# Tuning a minibinder against an ORF6C domain-containing protein

A phenylalanine stands out from one helix of the target, offering an aromatic face in a site rich in arginine and lysine. The target is an ORF6C domain-containing protein from Bacillaceae, possibly just one domain of it, and its partner is a 93-residue minibinder. All structures and binding outcomes here are computed, and none comes from a measurement.

Target sequence: MSMMLSKGEQTRLRIGVSRRVFQFTKDKKEAARLFENLFHDIKEHFGVTSYKEVDRRYLLSAIRFIENWVPKKAS

Starting binder: QLFFSGKKLSEEELVEEILIAATLGPKAHKLLKENPDVLKKAVKKIMELRETKSLEEVGQAVVDILHENGVEENEEERNFFSFLMFVIEVSLQ

Folding the sequences together gives this model.
Amino acid sequence: MSMMLSKGEQTRLRIGVSRRVFQFTKDKKEAARLFENLFHDIKEHFGVTSYKEVDRRYLLSAIRFIENWVPKKAS
Amino acid sequence: QLFFSGKKLSEEELVEEILIAATLGPKAHKLLKENPDVLKKAVKKIMELRETKSLEEVGQAVVDILHENGVEENEEERNFFSFLMFVIEVSLQ
């Protein structure tokens, strides 16, 4: 049975996303694009329709996924 | 941009940076532009809590103020809510 993230746990993930994105850029427009990409990758990796739906038991896994995330390069 | 200054943001700098961040969230932008008291409440909460609380606690307090005023994070507001965490984190430095 799925256990939902608390508001605080959602904020913890949001902080993680922010920290990771700003390791790659300081530009607001580029950061917005990277936010979109990272949130999309979280949803895809965990099989959810929003990062808020990641099961509470996977919170640390989600944090580690974010911390190891890299943006895709154009090839 | 003040995100690489390394100093705590003043009240006026926080007002400005939060409004800039809010341009990424159209509902948040409308709320904060039309209701400067709400924006000031959020800024004063940051300044109050940043002396003793973690980034998570300060961030949640600001999110709660937005929620109380009808702005919740949906897909349209998500980038603002994420950028807001960066503004708060810079203000803690």
């Amino acid at each position: 049975m799925s256990m939902m993230l608390s508001k605080g746990e959602q904020t913890r993930l949001r902080i993680g996303v922010s920290r990771r994105v700003f390791q790659f850029t300081k530009d607001k427009k580029e950061a917005a694009r990277l936010f979109e990409n990272l949130f999309h990758d979280i949803k895809e990796h965990f099989g959810v329709t929003s990062y808020k739906e990641v099961d509470r038991r996977y919170l640390l896994s989600a944090i580690r996924f974010i911390e190891n995330w890299v943006p895709k390069k154009a090839s | 941009q003040l995100f690489f200054s390394g100093k705590k943001l003043s009240e006026e700098e926080l007002v400005e940076e939060i409004l800039i961040a809010a341009t990424l969230g159209p509902k948040a932008h409308k709320l904060l532009k039309e209701n400067p008291d709400v924006l000031k409440k959020a800024v004063k909460k940051i300044m109050e809590l940043r002396e003793t609380k973690s980034l998570e606690e300060v961030g949640q307090a600001v999110v709660d103020i937005l929620h109380e005023n009808g702005v919740e994070e949906n897909e349209e507001e998500r980038n603002f809510f994420s950028f807001l965490m960066f503004v708060i984190e810079v203000s803690l430095q």

Each variant is made from, and compared with, the best design so far, called the parent.

## 1. F83→W

Problem: Binder F83, on helix 5, rests against target F22 and K28. What does the larger ring system of F83→W do?

Solution: Predicted binding is weaker, and the start remains the parent. The model cannot place the variant reliably, so its contacts are unknown. Tryptophan may be too bulky for this space.

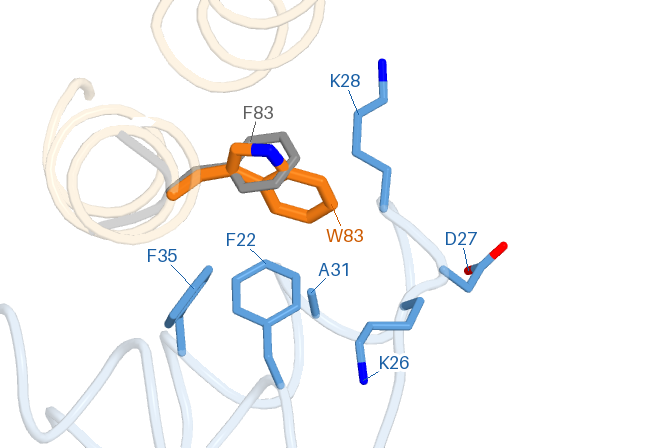
F83→W near target F22, K28 and F35, with the old side chain gray, the new one orange and target residues blue. Dashes in these pictures mark polar contacts in a single prediction; the discussion ignores those that don't recur across predictions.

## 2. N79→L

Problem: Binder N79, on helix 5, touches target A32 and F35 and hydrogen-bonds to E36 and the A32 backbone. How does N79→L fare?

Solution: The substitution is predicted to be damaging and is dropped. No dependable complex emerges. Leucine is similar in size, but its side chain cannot form hydrogen bonds, which probably matter here.

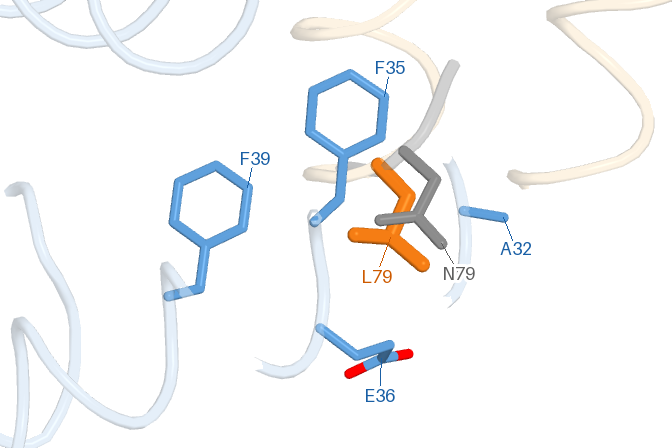
N79→L beside target A32, F35, E36 and F39.

## 3. F86→H

Problem: Binder F86, on helix 5, lies against target F22 and shares a backbone hydrogen bond with S18. What follows from F86→H?

Solution: Predicted binding is much stronger, and this variant becomes the parent. H86 keeps the same contacts, so they do not explain the gain. A smaller, more polar ring may be better suited to a spot beside both a serine and a phenylalanine.

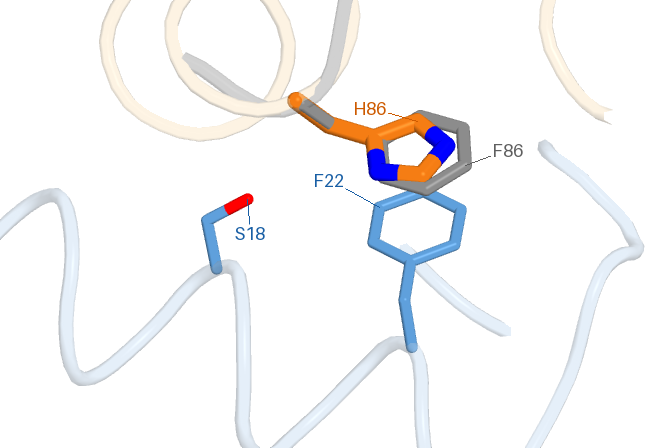
F86→H with target S18 and F22.

## 4. E89→F

Problem: Binder E89, on helix 5, lies along target R19 and forms a salt bridge with it. Aromatic rings can also pair with arginine, so how does E89→F compare?

Solution: By the model, the variant is far less likely to bind, and E89 stays. Its placement is uncertain, plausibly because the salt bridge is gone.

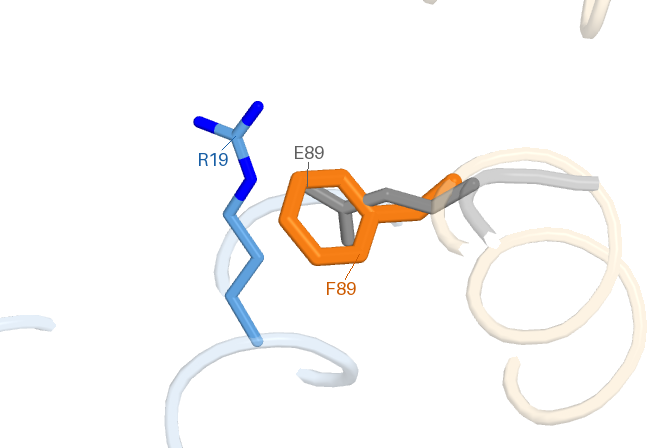
E89→F next to target R19.

## 5. F4→Y/F83→N

Problem: Binder F4, in a loop, has no lasting target contact, while F83 in this parent meets target F22, K28 and F35. What is the effect of F4→Y/F83→N?

Solution: The pair is predicted to be very damaging, and neither is kept. The model finds no trustworthy arrangement. Lost aromatic packing at 83 is the likelier cause, though the substitutions are not tested apart.

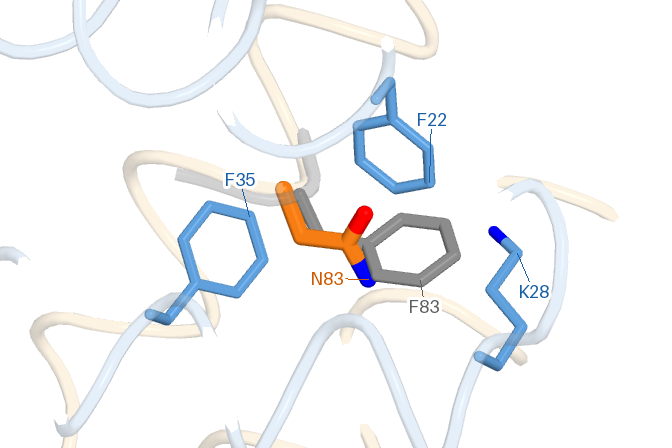
F83→N among target F22, K28 and F35.

## 6. H86→E

Problem: Binder H86 touches target F22 and has the backbone hydrogen bond with S18. What happens with a different polar side chain, H86→E?

Solution: Predicted binding is much weaker, so histidine stays. E86 keeps these contacts, and binder E56 even gains a salt bridge with target R12, so the contacts leave the loss unexplained. Holding a negative charge against the F22 ring may be costly.

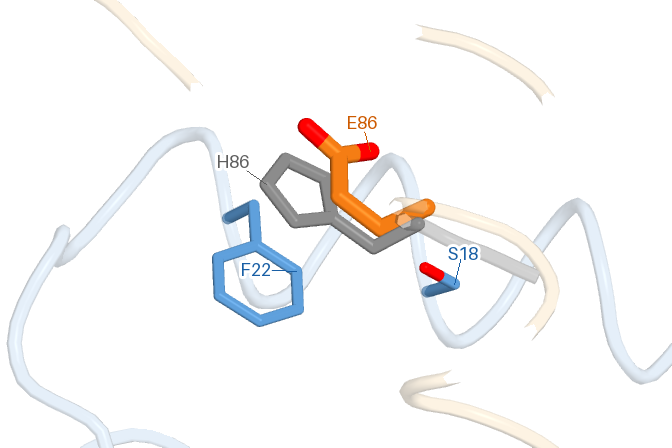
H86→E with target S18 and F22.

## 7. F81→L/E89→L

Problem: On helix 5, binder F81 leans on target R14, and binder E89 pairs with target R19. How does F81→L/E89→L perform against these arginines?

Solution: The model rates it far less likely to bind, and the parent stands. No reliable contacts can be read. Losing the charge at 89 would fit variant 4, but removing the ring at 81 may contribute.

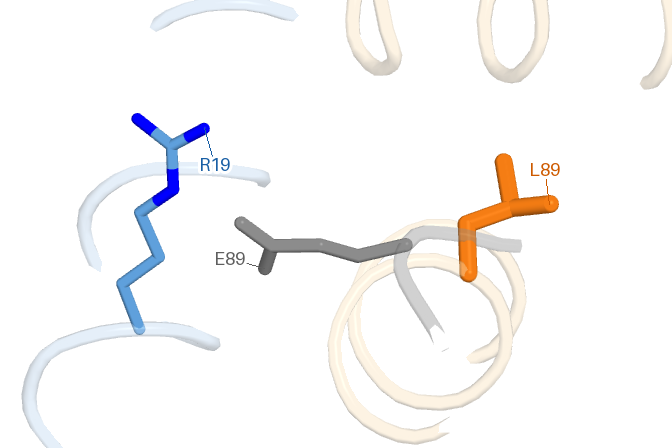
E89→L near target R19, with the variant laid onto the parent's pose.

## 8. L55→Y

Problem: Binder L55, on helix 4, makes a hydrophobic contact with target I15. What does L55→Y change?

Solution: The substitution is predicted to be highly damaging and is discarded. The binder's position becomes uncertain. Either the bulk of the ring or its hydroxyl could be responsible.

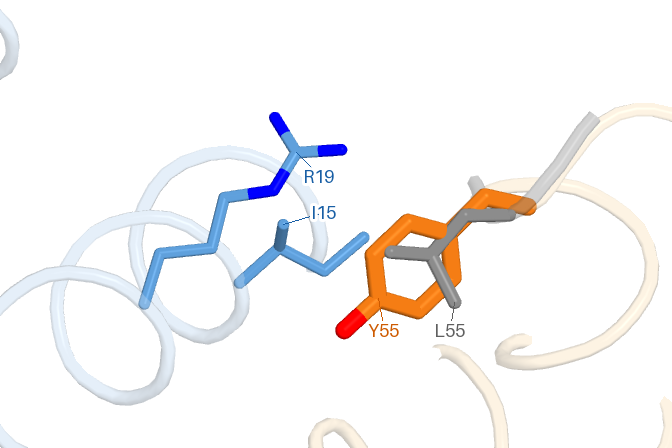
L55→Y near target I15 and R19.

## 9. L55→F

Problem: L55→F replaces the same binder leucine, beside target I15, with a ring that has no hydroxyl. What is the result?

Solution: Predicted binding is again much weaker than the parent's, and leucine stays. This variant also lacks a convincing placement. The two results suggest that ring size or shape is the difficulty, more than the hydroxyl.

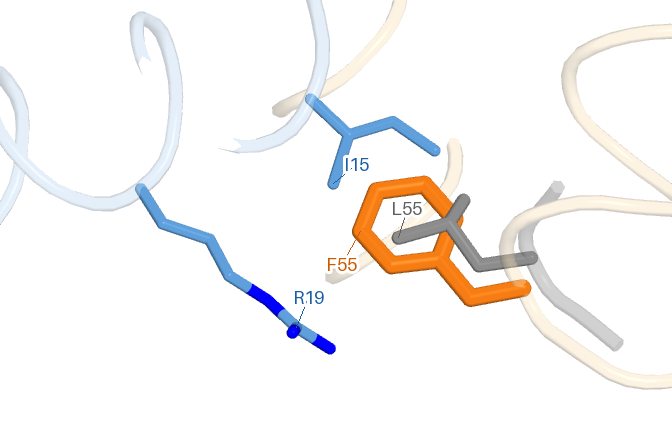
L55→F near target I15 and R19.

## 10. F4→D/E89→Y

Problem: Binder F4 makes no consistent contact, and binder E89 forms its salt bridge with target R19. F4→D/E89→Y adds an acid at one position and removes it at the other. How does it rank?

Solution: It is far less likely to bind, by the model, and is set aside. The complex is not predicted with confidence. The effect of D4 is not isolated, but a missing partner for R19 is again a reasonable explanation.

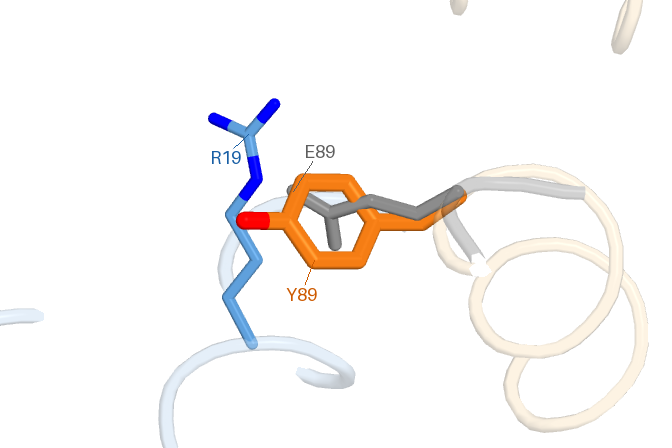
E89→Y next to target R19.

## 11. E56→L/M85→F

Problem: Binder E56, on helix 4, only grazes target G8, T11, R12 and I15. Binder M85, on helix 5, sits against target R14 and I15. What does the more hydrophobic E56→L/M85→F do?

Solution: Predicted binding is much weaker, leaving the parent unchanged. L56 touches T11, and F85 reaches T11 as well as R14 and I15. These contacts do not account for the drop. A rigid ring may fit less well than flexible methionine, but either substitution could be involved.

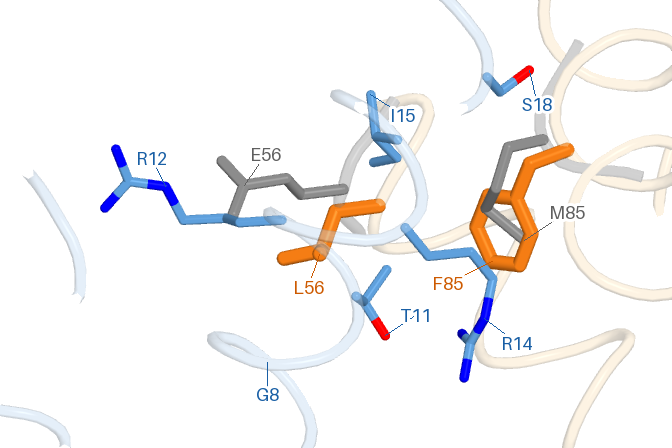
E56→L/M85→F around target T11, R12, R14 and I15.

## 12. S82→T

Problem: Binder S82, on helix 5, touches target F35 and F39 and has a backbone hydrogen bond with S18. What comes of the extra methyl group in S82→T?

Solution: It is predicted to be highly advantageous and joins H86 in the new parent. T82 keeps those contacts and adds packing against target V17 and S18. Elsewhere, binder I20 gains a backbone hydrogen bond with target K28, while binder E73 loses its packing against target K52. The methyl probably fills a small hydrophobic gap.

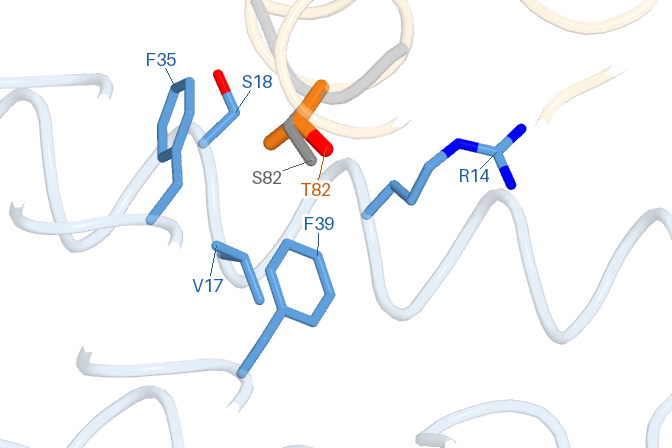
S82→T among target V17, S18, F35 and F39.

## 13. E56→L/H67→E

Problem: In this parent, binder E56 rests on target R12, while binder H67, also on helix 4, has no persistent contact. How does E56→L/H67→E fare?

Solution: Predicted binding is stronger, and both substitutions carry forward. L56 lies against target T11, R12 and I15, and E67 forms a salt bridge with target K7, although binder T82 loses its backbone hydrogen bond with S18. The gain could come from packing, charge pairing or both. The result also casts suspicion on F85 in variant 11, though the parents differ.

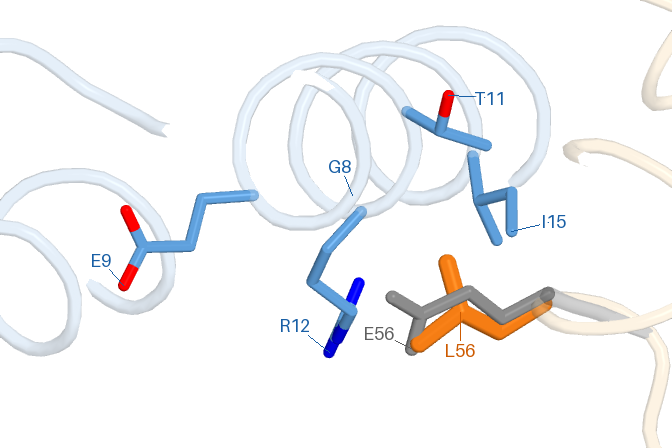
E56→L beside target T11, R12 and I15.

## 14. R78→F/H86→M

Problem: Binder R78, on helix 5, forms a salt bridge with target E36 and touches F39 and Y51, but lies near the target's positively charged K43. Binder H86 meets target S18 and F22. What does R78→F/H86→M bring?

Solution: The pair is predicted to be severely damaging and is not kept. F78 still touches F39 and Y51, shedding the salt bridge along with the like-charge contact. M86 keeps histidine's contacts, and binder F4 now reaches target K26. The lost salt bridge, the lost histidine ring or both may be responsible.

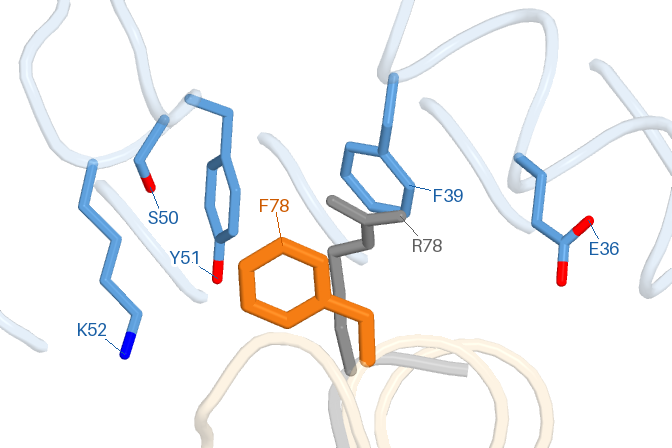
R78→F near target E36, F39 and Y51.

## 15. Q60→S

Problem: Binder Q60, on helix 4, touches target K7 and hydrogen-bonds to T11. What happens when Q60→S shortens it?

Solution: The substitution is predicted to be tolerated, ranking about level with the parent, which keeps Q60. S60 merely brushes T11, while binder T82 regains its backbone hydrogen bond with target S18. Either the glutamine's contacts add little, or the restored bond offsets their loss.

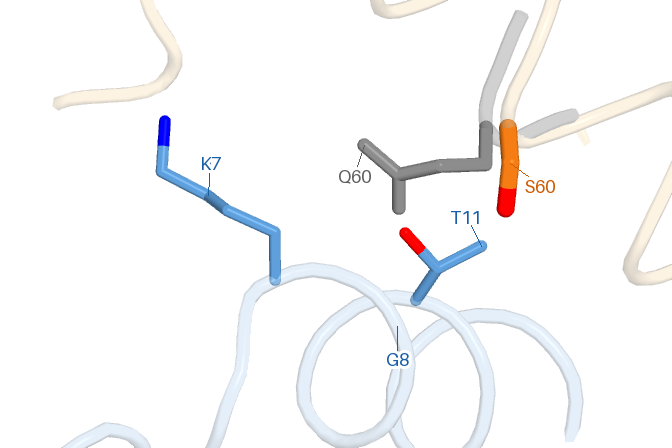
Q60→S with target K7, G8 and T11.

## 16. R78→V

Problem: R78→V changes only the binder arginine that contacts target E36, F39 and Y51 and sits near K43. How does a small hydrophobic residue compare?

Solution: Predicted binding is weaker, so arginine stays. V78 touches only F39, and binder E73 recovers its packing against target K52. Both replacements at 78 lose the E36 salt bridge, suggesting that arginine's contacts outweigh any repulsion from K43.

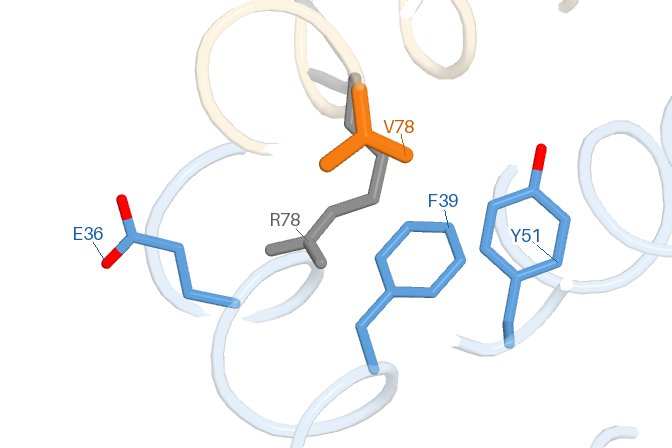
R78→V near target E36, F39 and Y51.

## What this target wants

The best design overall is variant 13, which carries E56→L/H67→E/S82→T/F86→H. Its predicted binding is much stronger than the start's, and its interface is modelled with confidence.

Final binder: QLFFSGKKLSEEELVEEILIAATLGPKAHKLLKENPDVLKKAVKKIMELRETKSLLEVGQAVVDILEENGVEENEEERNFFTFLMHVIEVSLQ

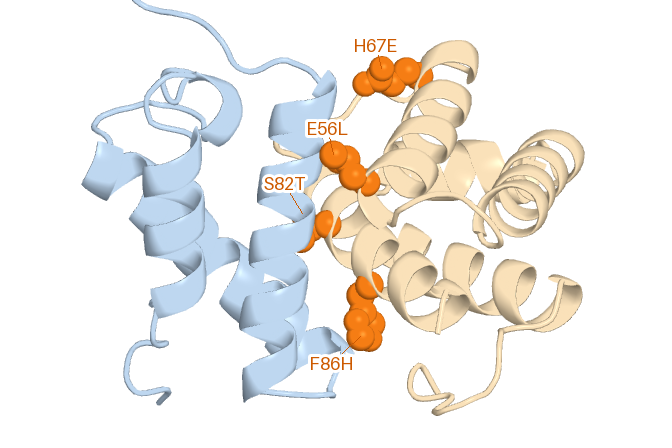
The final complex, with the target pale blue, the binder pale orange and side chains that differ from the start as orange spheres.

Binder helix 5 carries most of the modelled interface. The predictions favor threonine at 82 against target V17, F35 and F39, with phenylalanine at 83 and histidine at 86 against target F22. Around this core they favor polar partners: arginine at 78 and asparagine at 79 for target E36, and glutamate at 89 for target R19. Binder F81 and M85 cover target R14 but are changed only alongside other positions. Binder E73, in a loop, pairs with target R14 and K52 and is never varied.

On helix 4, the predictions favor leucine at 55 against target I15, and leucine at 56 together with a glutamate at 67 that reaches target K7. Position 60 accepts glutamine or serine.

They disfavor aromatic rings at 55, tryptophan at 83, glutamate at 86, and hydrophobic replacements for the polar side chains at 78, 79 and 89.